Side-chain substitutions in a minibinder against an EfeO-type cupredoxin-like domain

The surface covered by the binder was a stretch of β-strands and neighbouring loops, where nonpolar side chains lay among acidic and basic ones. It belonged to an EfeO-type cupredoxin-like domain-containing protein from Pseudomonadota.

Target sequence: MTFPKILAVAFATAVLAGAAQAADLPTFQLEMADGVLKPSRIEVPAGQRIKIEVRNTGRGAVEFESVQLRKEKVLAPGAESFVVIAPLSPGEYKFFDDFHQQAQGVIVAK

Starting binder sequence: SKAAIRERIRLLEALMARKLAEFLREGPDDEPSEDGDSAGLRKAERLAHNFRLFDAGLAIKRRELAQ

The 67-residue binder met this surface with two helices and the loop between them. Helix 1 lay against target D98, F99 and H100, with binder K19 paired to target E63, E65, E72 and D98. The loop ran along the target strand from S81 to V84, and helix 2 covered target V74 and P77.

All structures and outcomes here were computed rather than measured. Each mutant was compared with the parent sequence, meaning the best design up to that point.

1. The first substitution was F to G at position 54, in helix 2, where the ring had rested on target V74 and F99. Following this change, the binder was predicted to bind far less tightly, and no reliable bound arrangement emerged. Glycine probably left a nonpolar gap and may also have destabilized the helix.

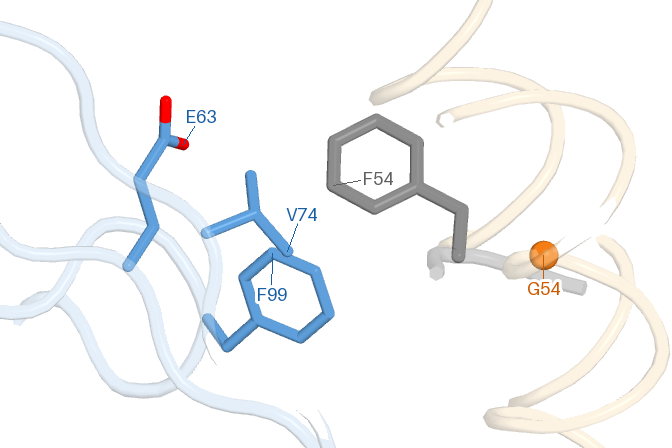
F to G at position 54 near target E63, V74 and F99, overlaid on the parent's pose, with the old side chain gray, the new residue orange and target residues blue. Each close-up shows one of several predicted models, with close polar atoms joined by dashes; the text follows the consensus of the predictions, so the two can differ.

2. E was changed to Q at position 34, a loop residue that had formed a salt bridge with target R49 and touched target V84. For this mutant, binding was expected to be far weaker than the parent's. Its placement on the target was uncertain. Glutamine is close to glutamate in size but neutral, which suggested that the charge mattered.

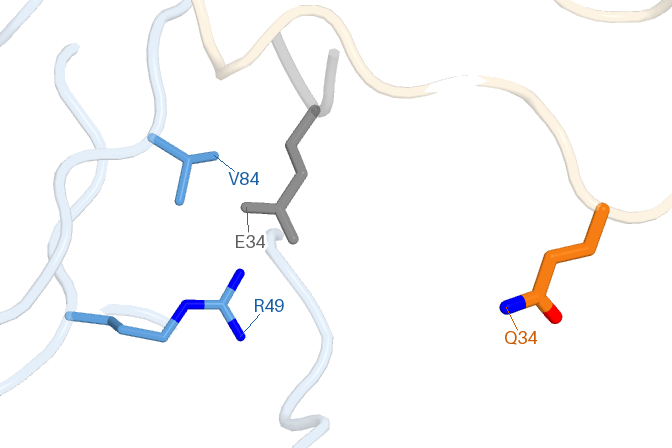
E to Q at position 34, overlaid on the parent's pose, with target R49 and V84.

3. The binder was altered by D to Y at position 37, where the loop aspartate had paired with target K73 and hydrogen-bonded to target S81. Its predicted grip was thereby greatly loosened, and no new contacts could be assigned with confidence. A bulky, neutral ring was probably a poor substitute for a short carboxylate beside lysine.

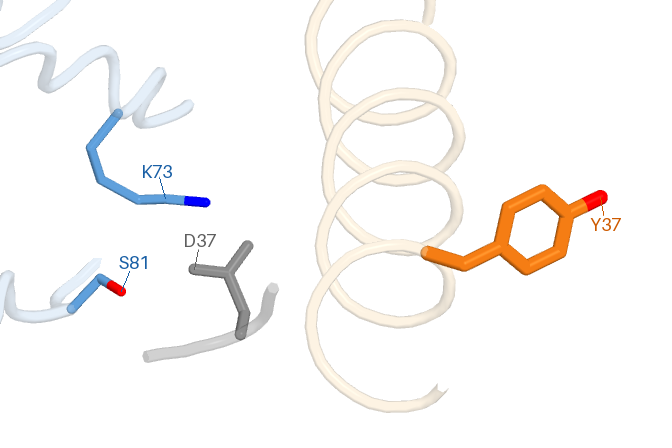
D to Y at position 37, overlaid on the parent's pose, with target K73 and S81.

4. D to A at position 37 was combined with I to V at position 60. The aspartate had engaged target K73 and S81, and the isoleucine, in helix 2, had touched target P77. Checked computationally, the pair looked like a large downgrade, with no dependable model of the complex. Loss of the carboxylate would explain both this result and the tyrosine mutant, although the shorter valine could have contributed.

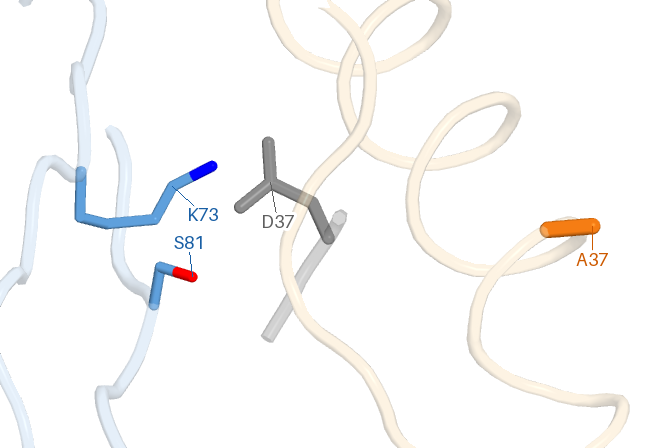
D to A at position 37, overlaid on the parent's pose, with target K73 and S81.

5. N was changed to E at position 50, where helix 2 had leaned on target V74. Once this substitution was introduced, the design became a far weaker binder in the prediction. Its bound position was unresolved, so the cause remained unclear, though burying a charge against valine would be costly.

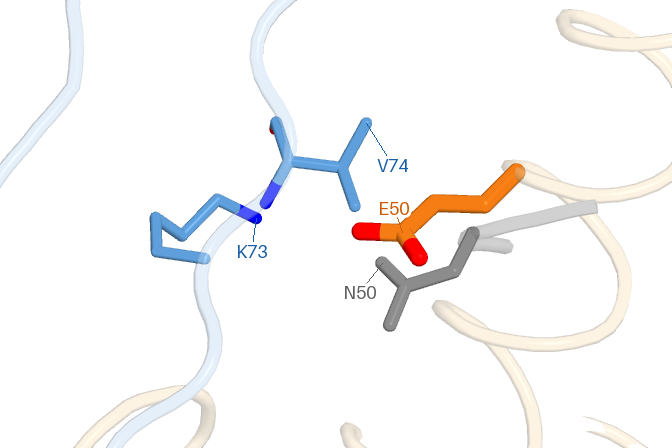
N to E at position 50, overlaid on the parent's pose, with target K73 and V74.

6. D was changed to V at position 35, in the loop. The aspartate had lain against target K71 and V83, forming a salt bridge with the lysine and a hydrogen bond to the backbone of target V84. Following the substitution, the target was predicted to be bound far worse than by the parent. No trustworthy arrangement was found, plausibly because valine's side chain could supply neither polar interaction.

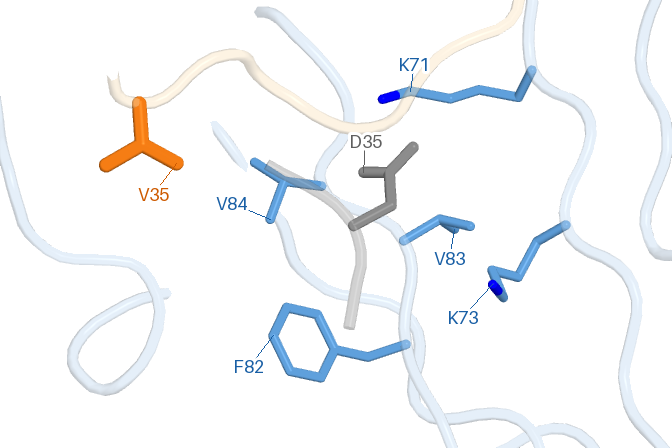
D to V at position 35, overlaid on the parent's pose, with target K71, K73, F82, V83 and V84.

7. L to I at position 12 and S to T at position 38 were made together, still in the starting sequence. The leucine, in helix 1, had touched target F99, and the loop serine had hydrogen-bonded to target K73. Following these changes, the binder was predicted to bind more tightly, and it became the parent sequence. Both contacts persisted, and binder D35 gained a backbone hydrogen bond to target K73. The branched threonine may have steadied the loop, but neither substitution was tested alone.

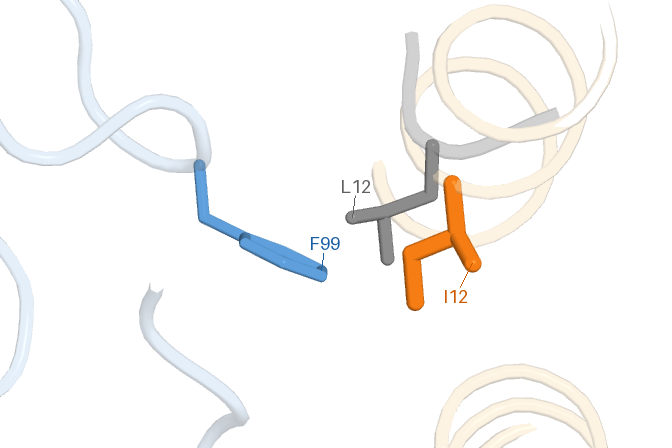
L to I at position 12, with target F99.

8. D was changed to L at position 35, whose contacts now included target K73 as well as K71, V83 and V84. For this mutant, binding was expected to be much weaker than the parent's, and the complex could not be modelled reliably. Leucine and valine differ in size and branching, so their shared result pointed to the missing carboxylate.

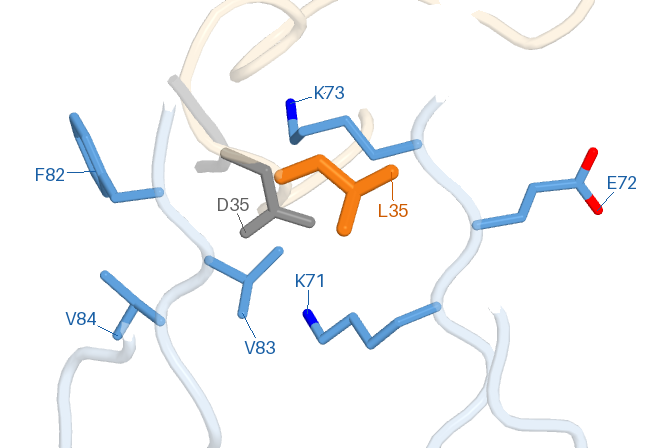
D to L at position 35, with target K71, E72, K73, F82, V83 and V84.

9. The binder was altered by L to M at position 15 and E to L at position 34. Its L15, in helix 1, had touched target F99, while its E34 had engaged target R49 and V84. The modelled grip was thereby greatly loosened. Binder M15 reached target D98 and F99, and binder L34 still touched V84, but the salt bridge to R49 was gone. Given the earlier glutamine mutant, the lost charge seemed the likelier cause, though an effect of methionine could not be excluded.

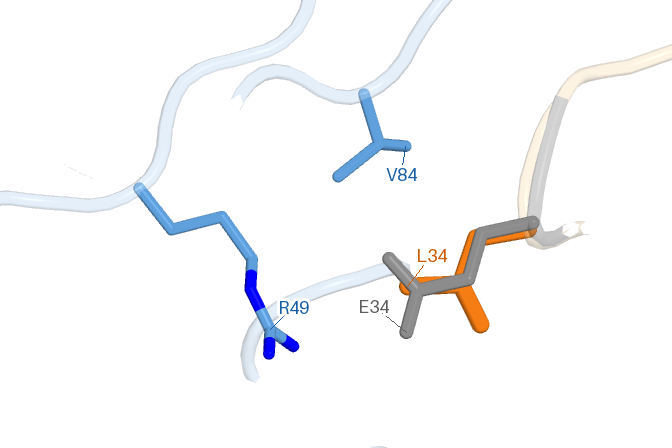
E to L at position 34, with target R49 and V84.

10. G was changed to Y at position 36, where the loop backbone had hydrogen-bonded to the backbone of target F82. In the calculation, this looked like a severe downgrade, and the binder found no convincing position. Although tyrosine has the same backbone groups, its side chain may have prevented the close approach of the chains.

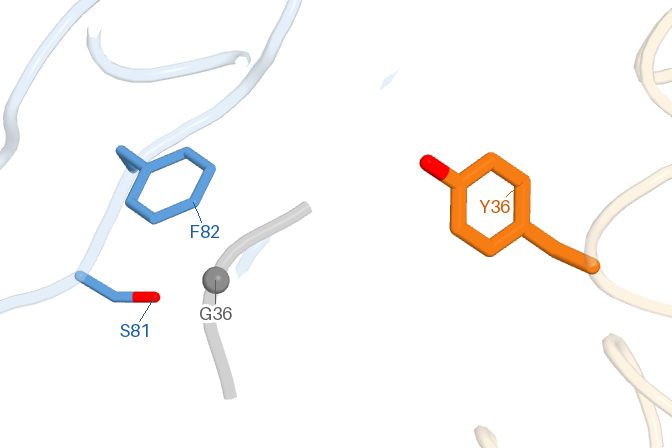
G to Y at position 36, overlaid on the parent's pose, with target S81 and F82.

11. G to L at position 36 replaced the same backbone partner of target F82. Once leucine was introduced, the design became a much weaker predicted binder, again of uncertain placement. Since aromatic and aliphatic side chains fared alike, the loop probably relied on glycine's small size or unusual backbone freedom.

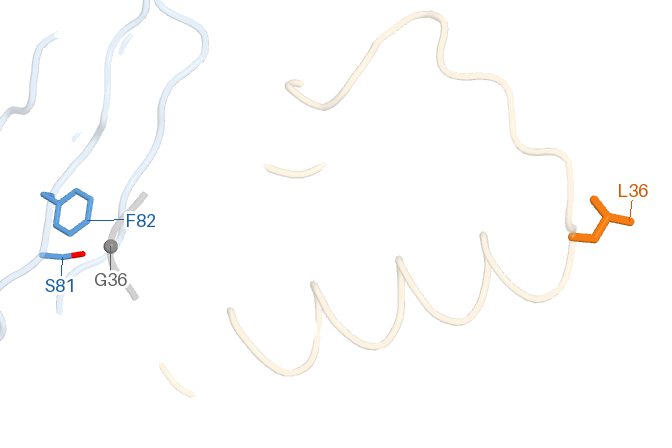
G to L at position 36, overlaid on the parent's pose, with target S81 and F82.

12. L was changed to A at position 15, where the leucine had rested against target F99. Following this substitution, the target was predicted to be bound worse than by the parent. Alanine still touched F99, but its methyl group presumably buried less nonpolar surface.

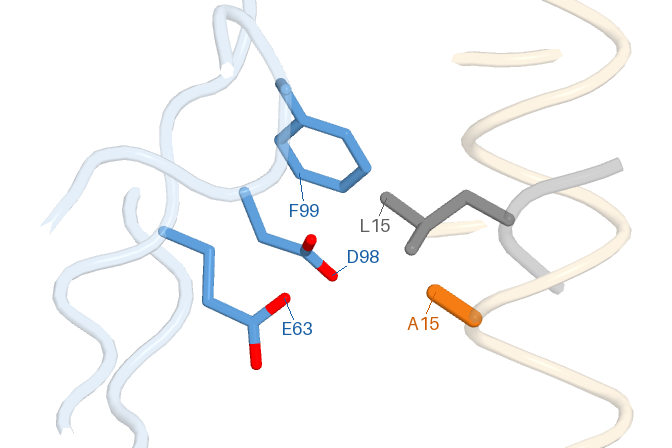
L to A at position 15, with target E63, D98 and F99.

13. G was changed to Q at position 57, a site in helix 2 that had made no consistent contact with the target. Following this change, the binder was expected to bind more tightly, and the mutant became the parent sequence. Glutamine reached target A61. It probably extended the interface, and it may also have stabilized the helix, a structure that glycine tends to disfavor.

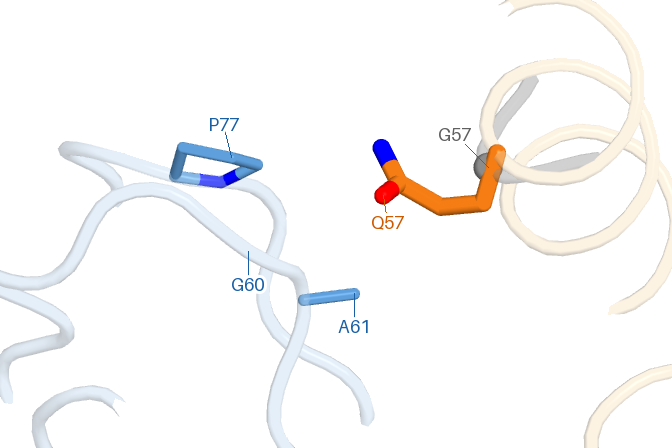
G to Q at position 57, with the old binder overlaid on the new pose beside target G60, A61 and P77.

14. L was changed to W at position 15, which in this parent had touched target D98 and F99. For this mutant, binding was expected to be far stronger than the parent's, and the substitution was carried forward. Tryptophan lay against target E63, V74 and F99 and hydrogen-bonded to E63. The binder also shifted: its R8 met target R59 and G60, and its R18 gained a hydrogen bond to the backbone of target D98. In exchange, binder R8 lost its hydrogen bond to the backbone of target F99, binder I12 left F99, and binder L53 left target V74. The indole probably suited this mixed site by offering both a broad nonpolar face and an NH donor.

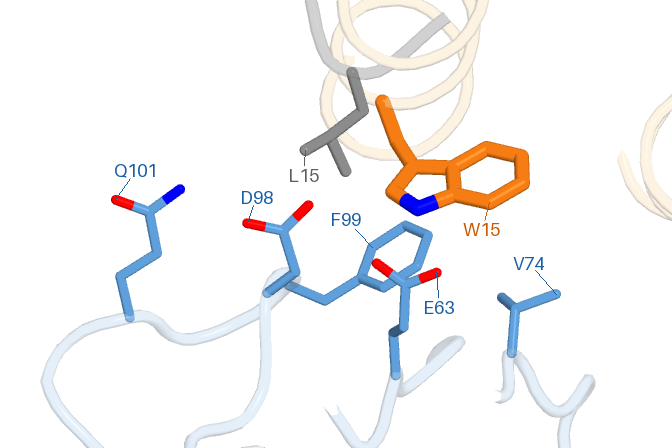
L to W at position 15, with target E63, V74, D98, F99 and Q101.

15. The new parent was altered by D to Y at position 37, where aspartate had kept its bonds to target K73 and S81. Its computed grip was thereby sharply loosened, leaving no well-defined complex. The gains elsewhere apparently could not compensate for disturbing this part of the loop.

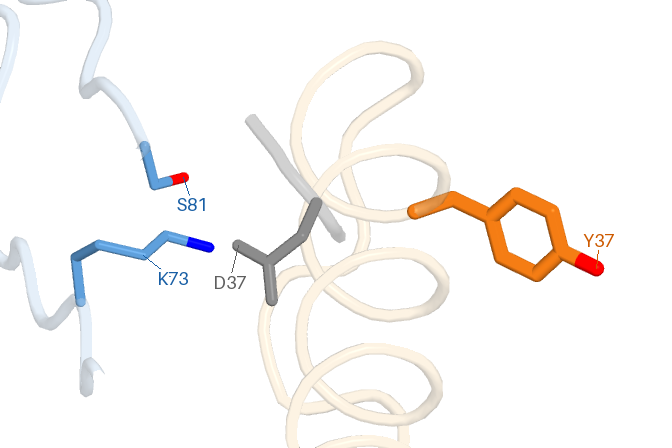
D to Y at position 37, overlaid on the parent's pose, with target K73 and S81.

16. F was changed to M at position 54, where the ring had by now settled against target A61, V74 and A76. Checked computationally, this looked like an upgrade, and it was kept. Methionine touched the same residues. Elsewhere, binder R8 gained a salt bridge with target D34, binder Q57 reached target P77, and binder K61 hydrogen-bonded to the backbone of target R59. Unlike glycine, methionine preserved nonpolar bulk, and its flexibility may have let the helices seat better, although its own contacts did not explain the gain.

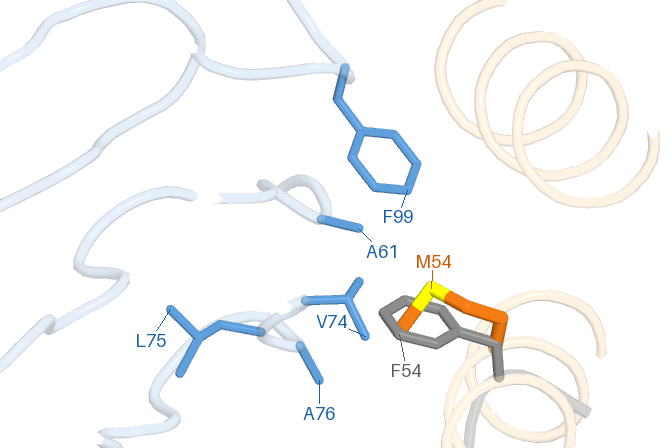
F to M at position 54, with target A61, V74, L75, A76 and F99.

Mutant 16 was the best design overall, with a confidently modelled interface and far stronger predicted binding than the starting sequence. It carried L to I at position 12, L to W at 15, S to T at 38, F to M at 54 and G to Q at 57.

Final binder sequence: SKAAIRERIRLIEAWMARKLAEFLREGPDDEPSEDGDTAGLRKAERLAHNFRLMDAQLAIKRRELAQ

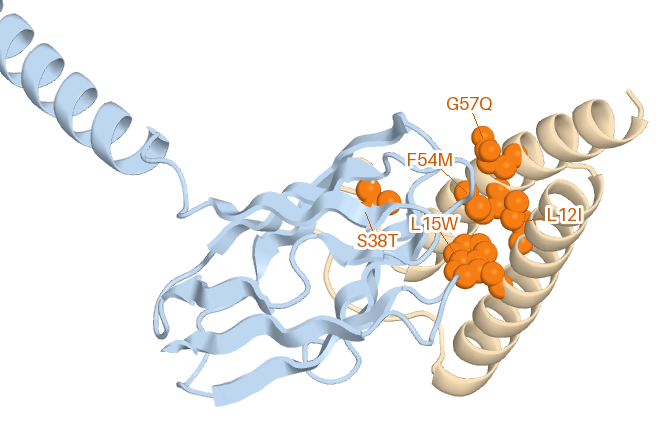
The whole final complex, with the target pale blue, the binder pale orange and the side chains that differ from the start as orange spheres.

Against this target, the predictions favored an acidic binder loop: E34 facing target R49, D35 beside target K71 and V84, and D37 beside target K73 and S81, with G36 pairing to the backbone of target F82. The changes to avoid were removal of any of these carboxylates, bulk at position 36, glutamate at position 50, and very small residues at positions 15 and 54.

On the binder's helices, the predictions favored substantial, largely nonpolar side chains around target V74 and F99: tryptophan at position 15, which also bonded to target E63, and flexible methionine at position 54. Glutamine was preferred to glycine at position 57, while I12 and T38 were supported only as a pair. Binder R8, R18 and K19 complemented the target's acidic residues in the final model, but their importance was not tested.